# Nanobody variants against a halobacterial plasmid stabilization protein

The nanobody covers a patch of β-strands and an adjoining glycine-containing loop on its target, a plasmid stabilization system protein from Halobacteria. Hydrophobic side chains share this surface with charged ones and with exposed backbone.

Target sequence: MPSSDDWTWAFTSQAADQFENLDAHVQDRIVSKLDEVVGSEWRDPDDFLEPLTGGPFSKLRVGQYRLACVLDRESSVLEVHRIEHRSGAYTADD

Starting nanobody: EVQLVESGGGLVQPGGSLTLSCAASGFTFSISFMAWYRQAPGKKRELVAGVLASGSKKYMDSVKGRFTISRDNAKNSVYLQMNSLRAEDTAVYYCAALDEKRLWSREYYWGQGTLVTVSS

The two are predicted to dock like this:
Amino acid sequence: MPSSDDWTWAFTSQAADQFENLDAHVQDRIVSKLDEVVGSEWRDPDDFLEPLTGGPFSKLRVGQYRLACVLDRESSVLEVHRIEHRSGAYTADD
Amino acid sequence: EVQLVESGGGLVQPGGSLTLSCAASGFTFSISFMAWYRQAPGKKRELVAGVLASGSKKYMDSVKGRFTISRDNAKNSVYLQMNSLRAEDTAVYYCAALDEKRLWSREYYWGQGTLVTVSS
């Protein structure tokens, strides 16, 4: 079952570069949130994510930042593709 | 000018196979999410299969095991191999592209579509 699977998360190379440029306290918040999403015993990771229209990306909010994620259910990995400050980019969602 | 040109659609019997092709130009193909969407009359356009710039692939549940998406960055082309076709696969199939470095803009490029009809 998806909610009981051993979910993990990973950065793409692009997201890793963005992550390394963040302040340490923001890094800690992001890791803590990702750990919560994949470690939740009773919730599917999908329950934490807001799908972006058209797919395949979903949004995960962490404070003033948003993460673009793709769930890979075959490998049970939450892939983080981009990390951006909510006010620092053109917005096409909500 | 961005162009996505689909080909390979046609009439096929249930259980048959088709290969759709999409030739792309006018944008940076290698950093784009490439996908096939379909739309049957009276229904919403839906994602059938996609391949991320990373090479990671996604499929809608009803086509898993029957359809295979692939991309050839050297030819700026994306393909959809459709096997074991069913009547419910009848739709206009659209090639689509999204620049992953600008994914929040959701500025998709769309082809004109190719009709696939599955009928006995």
């Amino acid at each position: 079952m998806p909610s009981s699977d051993d979910w993990t998360w990973a950065f793409t190379s692009q997201a890793a570069d963005q992550f390394e440029n963040l302040d340490a306290h923001v890094q800690d918040r992001i890791v803590s949130k990702l750990d919560e999403v994949v470690g939740s015993e009773w919730r599917d990771p999908d329950d934490f994510l807001e799908p972006l229209t058209g797919g395949p990306f979903s949004k995960l909010r962490v404070g003033q930042y948003r993460l673009a994620c793709v769930l890979d259910r075959e490998s049970s990995v939450l892939e983080v593709h981009r990390i951006e400050h909510r006010s620092g980019a053109y917005t096409a969602d909500d | 000018e961005v162009q996505l040109v689909e080909s390979g659609g046609g009439l096929v019997q249930p259980g048959g196979s088709l290969t759709l092709s999409c030739a792309a130009s006018g944008f940076t193909f290698s950093i784009s999410f490439m996908a096939w969407y379909r739309q049957a009359p009276g229904k919403k356009r839906e994602l059938v299969a996609g391949v991320l710039a990373s090479g990671s692939k996604k499929y809608m549940d009803s086509v898993k095991g029957r359809f295979t998406i692939s991309r050839d960055n050297a030819k700026n082309s994306v393909y959809l191999q459709m096997n074991s076709l069913r009547a419910e696969d009848t739709a206009v199939y659209y090639c689509a592209a999204l620049d992953e470095k600008r994914l929040w803009s959701r500025e998709y490029y769309w082809g004109q579509g190719t009709l696939v009809t599955v009928s006995s």

All structures and outcomes here are computed rather than measured, so real binding may differ. Each candidate is made from, and compared with, the incumbent, meaning the best design so far. Swaps are always in the binder.

1. W104P and S105L change CDR3. W104 lies against target L52, K59, R66, L67 and A68 and hydrogen-bonds to E84, while S105 has no regular partner. The predicted outcome for engagement of the target is a large loss. The variant cannot be placed reliably. Losing the broad indole ring is a plausible cause, though proline's rigidity or the new leucine could contribute.

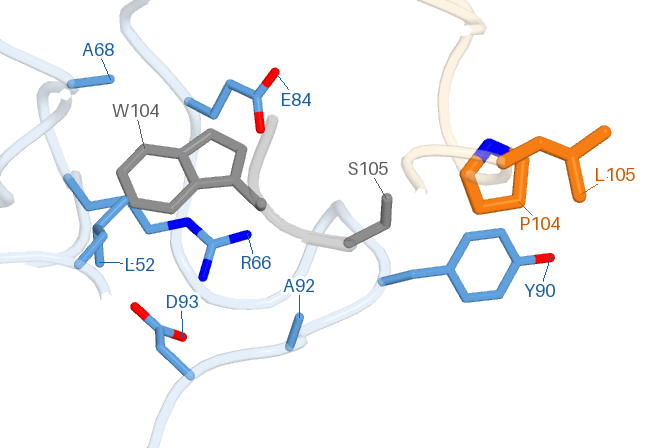
W104P and S105L overlaid on the earlier pose, with old side chains gray, new ones orange, and target residues including L52, R66, A68 and E84 blue. Here and below, any dashes link polar atoms that lie close in one sampled model; the discussion ignores those that don't recur across predictions.

2. L103Y and S105N flank that tryptophan. Of the old residues, only L103 holds the target, at F57, A68 and R82. Against the incumbent, the pair is predicted to make a far poorer binder. No dependable binding mode emerges. Tyrosine may be too bulky here, but its effect cannot be separated from the asparagine's.

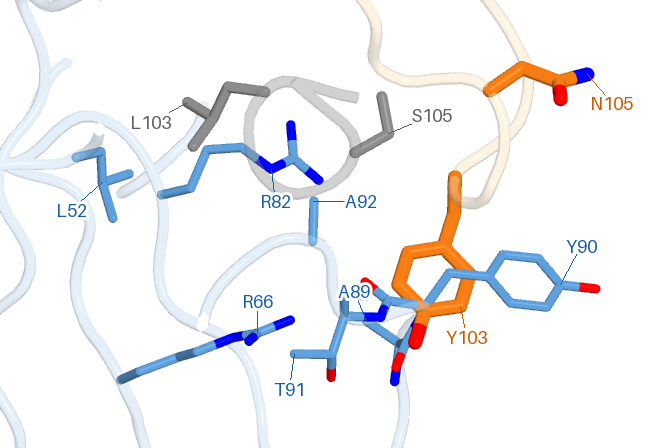
L103Y and S105N overlaid on the earlier pose, near target L52, R66, R82 and Y90.

3. S56L and K58V alter CDR2. S56 grazes target E79, while K58 rests on V70 and hydrogen-bonds to the backbone of L71. The swaps enhance predicted affinity, and both carry forward. L56 now meets target V70 and D72, and V58 meets P56, while binder L52 leaves V70 and binder L98 leaves F57. Added nonpolar contact may outweigh the lost bond, but neither swap can be credited alone.

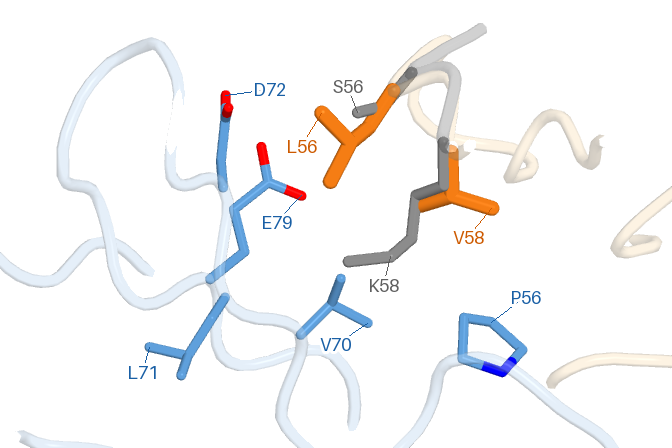
S56L and K58V with target P56, V70, L71, D72 and E79.

4. K101V replaces a CDR3 lysine that only brushes target Q14, R82 and E84. In the model it seems about binding-neutral, so the incumbent stays. Valine skims R82, and binder L98 regains target F57. The lysine probably contributes little in this design.

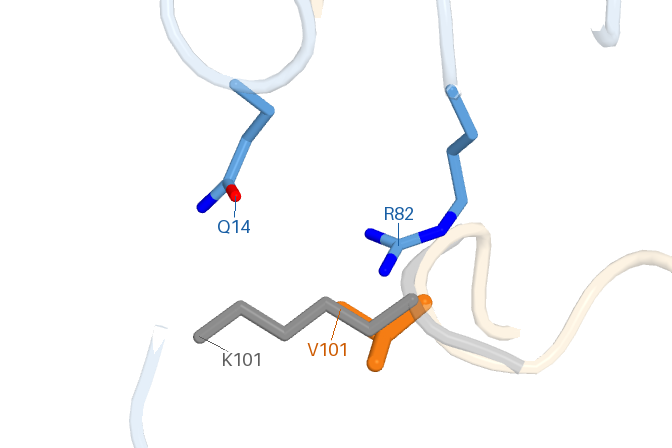
K101V with target Q14 and R82.

5. L56N and L103F replace two leucines, the first touching target V70 and D72, the second F57, A68 and R82. The computed outcome is a large loss of engagement, with no trustworthy placement. Phenylalanine may crowd its site, as suspected for tyrosine, or the polar asparagine may give up useful packing.

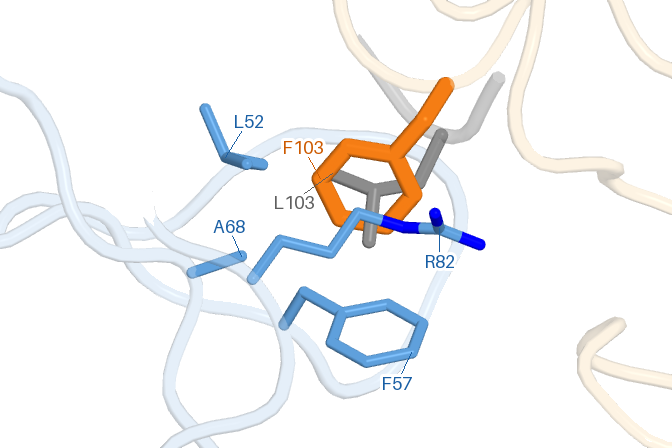
L103F with target L52, F57, A68 and R82.

6. L103V alone shortens the side chain that meets target F57, A68 and R82. It is predicted to give a better binder, which becomes the incumbent. Valine keeps only F57, but binder F33 and L98 now reach that ring too, and binder S54 hydrogen-bonds to target E79. The smaller hydrophobe likely lets the other loops settle closer.

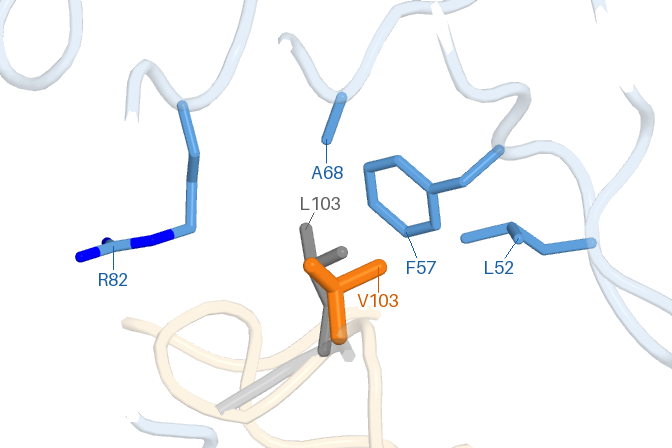
L103V with target L52, F57, A68 and R82.

7. I31Y enlarges a CDR1 residue that just reaches target Q14, and V103A trims the valine lying on target F57. Together they sharply reduce expected affinity. The modelled complex is too uncertain to read. Alanine may be too small to cover F57, although the tyrosine could also be responsible.

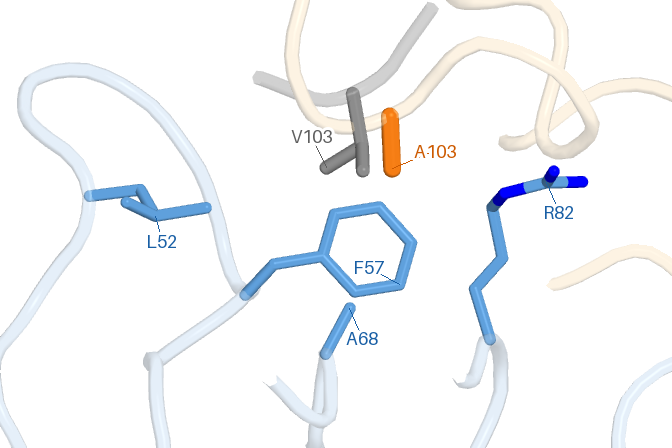
V103A with target L52, F57, A68 and R82.

8. V58Y puts an aromatic ring where the CDR2 valine touches target P56. This seems to hurt modelled binding badly. Tyrosine finds no lasting contact, and binder R106 loses target L52, though binder L47 gains G55. The rigid ring apparently fits poorly and shifts the binder.

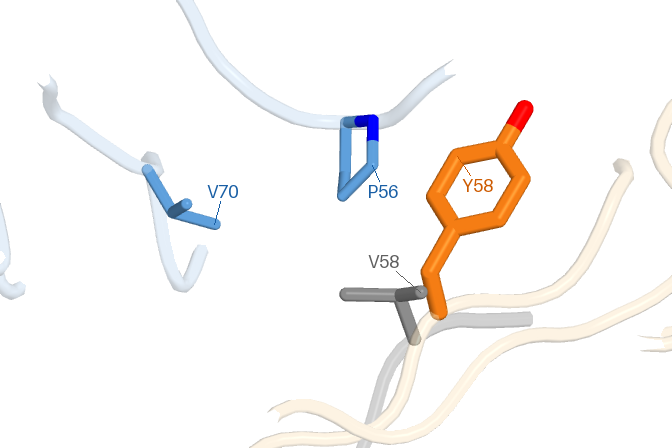
V58Y with target P56 and V70.

9. W104Y and Y108N change two CDR3 aromatics. W104 spans target L52, K59 and R66 to A68 and bonds to E84, while Y108 hydrogen-bonds to the backbone of G54. The predicted result is a large loss, and the binder's position becomes uncertain. Tyrosine may reproduce neither the indole's breadth nor its bonding geometry, but Y108N confounds that reading.

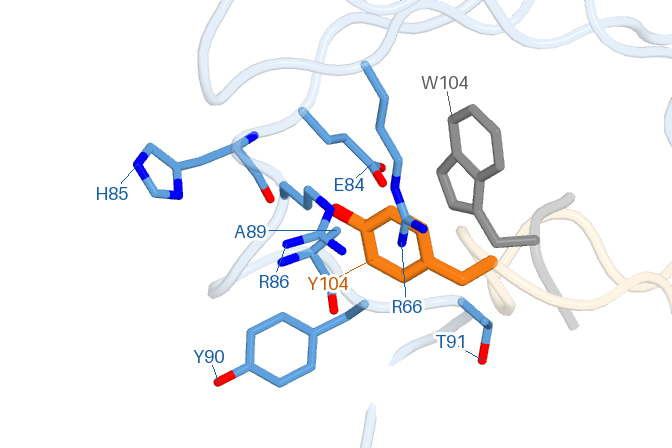
W104Y overlaid on the earlier pose, near target R66, E84, H85 and Y90.

10. W104S removes the same ring, and R106E reverses the charge of a CDR3 residue lying against target L52. The candidate is expected to bind far more poorly than the incumbent. Serine scarcely reaches L52 and E84. E106 keeps L52 and adds packing and a backbone hydrogen bond at target T53, while binder E100 trades F57 for a bond to R82. These gains probably cannot replace the tryptophan's buried surface, though the charge reversal may also cost something.

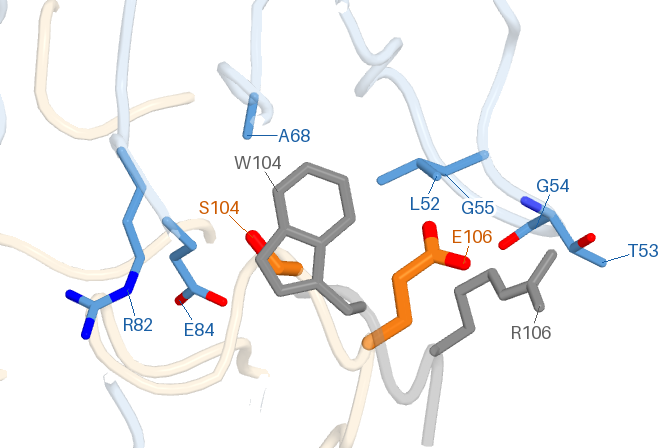
W104S and R106E with target L52, T53, A68, R82 and E84.

11. S105G removes a CDR3 side chain with no consistent target contact. The swap is roughly neutral for predicted affinity and is not kept. Glycine makes no contact either. Binder R106 loses target L52 and binder Y108 loses its bond to G54, suggesting that neither contact is essential.

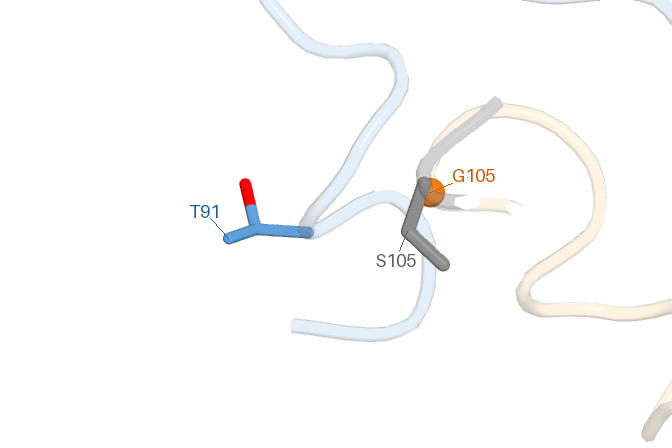
S105G with target T91.

12. D99T and S105R make CDR3 more positive at two positions that do not steadily touch the target. The pair seems to hurt predicted binding severely. There is no reliable complex, and contacts do not explain the result. A changed loop shape is one possibility.

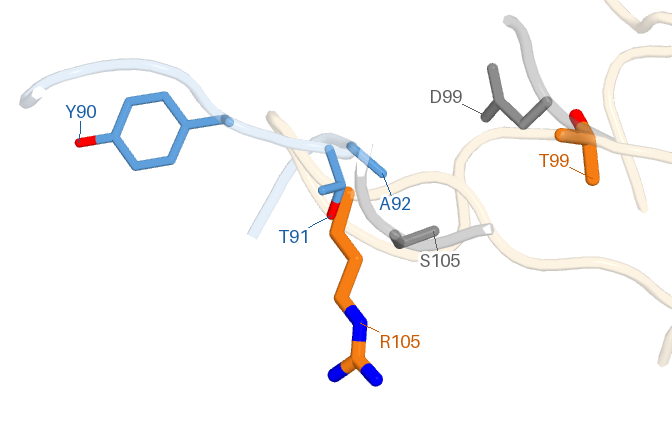
D99T and S105R overlaid on the earlier pose, near target Y90, T91 and A92.

13. V58E and Y108V replace the valine on target P56 and the tyrosine bonded to the backbone of target G54. The modelled outcome is a large loss. Glutamate only skirts P56, V70 and L71, and V108 touches G54 without the bond. Binder F33, L52 and S54 lose target F57, H81 and E79, respectively. Repulsion between E58 and nearby target D72 is plausible, but the swaps are not separated.

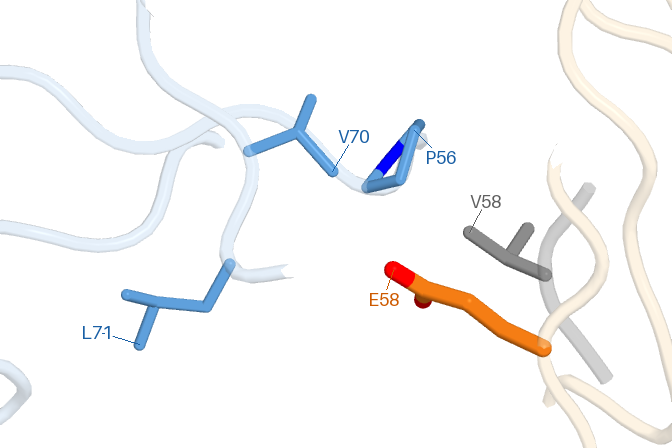
V58E with target P56, V70 and L71.

14. L98W enlarges a CDR3 residue that sits against target F57. It is predicted to leave a much poorer binder. Tryptophan covers target G54 through F57, and binder Y108 gains a bond to the T53 backbone. However, binder F33, S54 and V58 lose target F57, E79 and P56, respectively. The ring likely props CDR1 and CDR2 away from the surface.

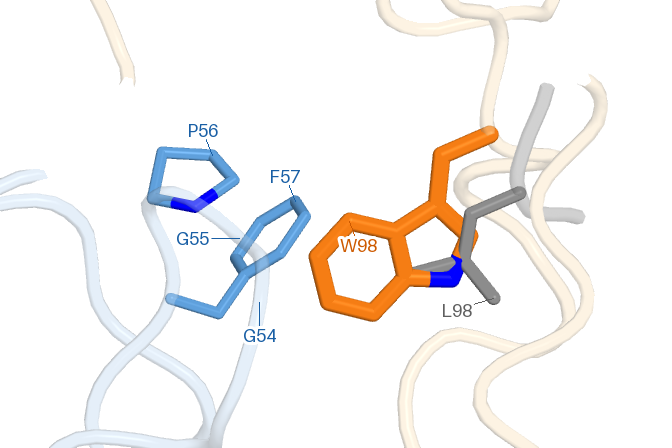
L98W with target G54, G55, P56 and F57.

15. A53V and V58K change CDR2, where A53 has no steady partner and V58 touches target P56. The pair enhances computed affinity and carries forward. V53 only grazes target H81. The restored lysine meets V70, bonds to the L71 backbone and forms a salt bridge with D72. Binder K64 pairs with target E74, E100 gains H81 and V103 gains A68, while L56 leaves V70. Charge complementarity is a likely contributor, though A53V's share is unknown.

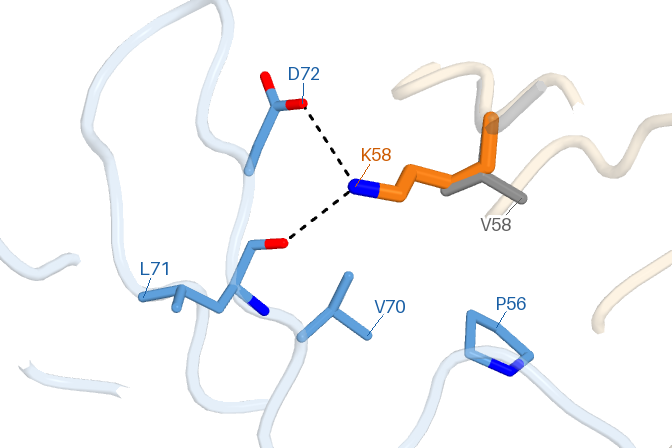
V58K with target P56, V70, L71 and D72.

16. S54L replaces the CDR2 serine bonded to target E79, and R106T the CDR3 arginine that touches target L52 and bonds to T53. In the prediction, binding seems to suffer greatly. L54 lies against T12 and E79, while T106 bonds to the T53 backbone and touches G54. Gains elsewhere include a salt bridge from binder E100 to target R82, but F33 loses target F57, L56 loses E79 and K58 loses its L71 bond. Covering a carboxylate with leucine may be costly, as may shortening the arginine.

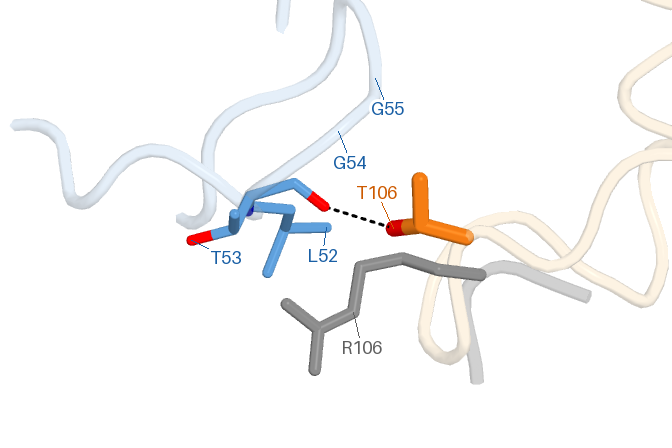
R106T with target L52, T53, G54 and G55.

The best design overall is candidate 15, which differs from the start by A53V, S56L and L103V. It is predicted to bind far better than the start, and its interface is modelled with confidence.

Final nanobody: EVQLVESGGGLVQPGGSLTLSCAASGFTFSISFMAWYRQAPGKKRELVAGVLVSGLKKYMDSVKGRFTISRDNAKNSVYLQMNSLRAEDTAVYYCAALDEKRVWSREYYWGQGTLVTVSS

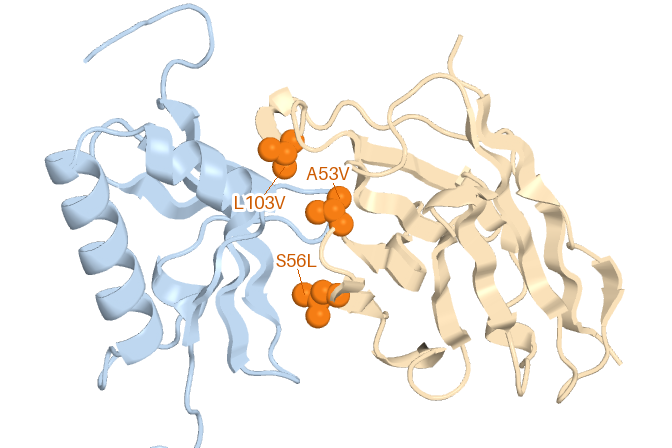
The final complex, with the target pale blue, the binder pale orange and side chains that differ from the start as orange spheres.

The predictions favor a closely fitted, mostly hydrophobic cluster around target F57, supplied by binder F33, L52, L98 and V103, with E100 alongside. Valine outperforms leucine at 103, and leucine far outperforms tryptophan at 98, even though the larger residue touches more of the target in each case. Binder W104 provides broad packing and a hydrogen bond to target E84, and every candidate replacing it fares much worse, always with a second swap present.

Along the target's acidic D72, E74 and E79, the predictions favor a small hydrogen-bond donor at binder position 54, leucine at 56, and lysines at 58 and 64, although valine is workable at 58. They argue against large rings at 58 and 98. On the weaker evidence of paired swaps, they also discourage aromatics or alanine at 103, an acid at 58, and assuming that non-contacting CDR3 positions such as 99 and 105 will accept any side chain.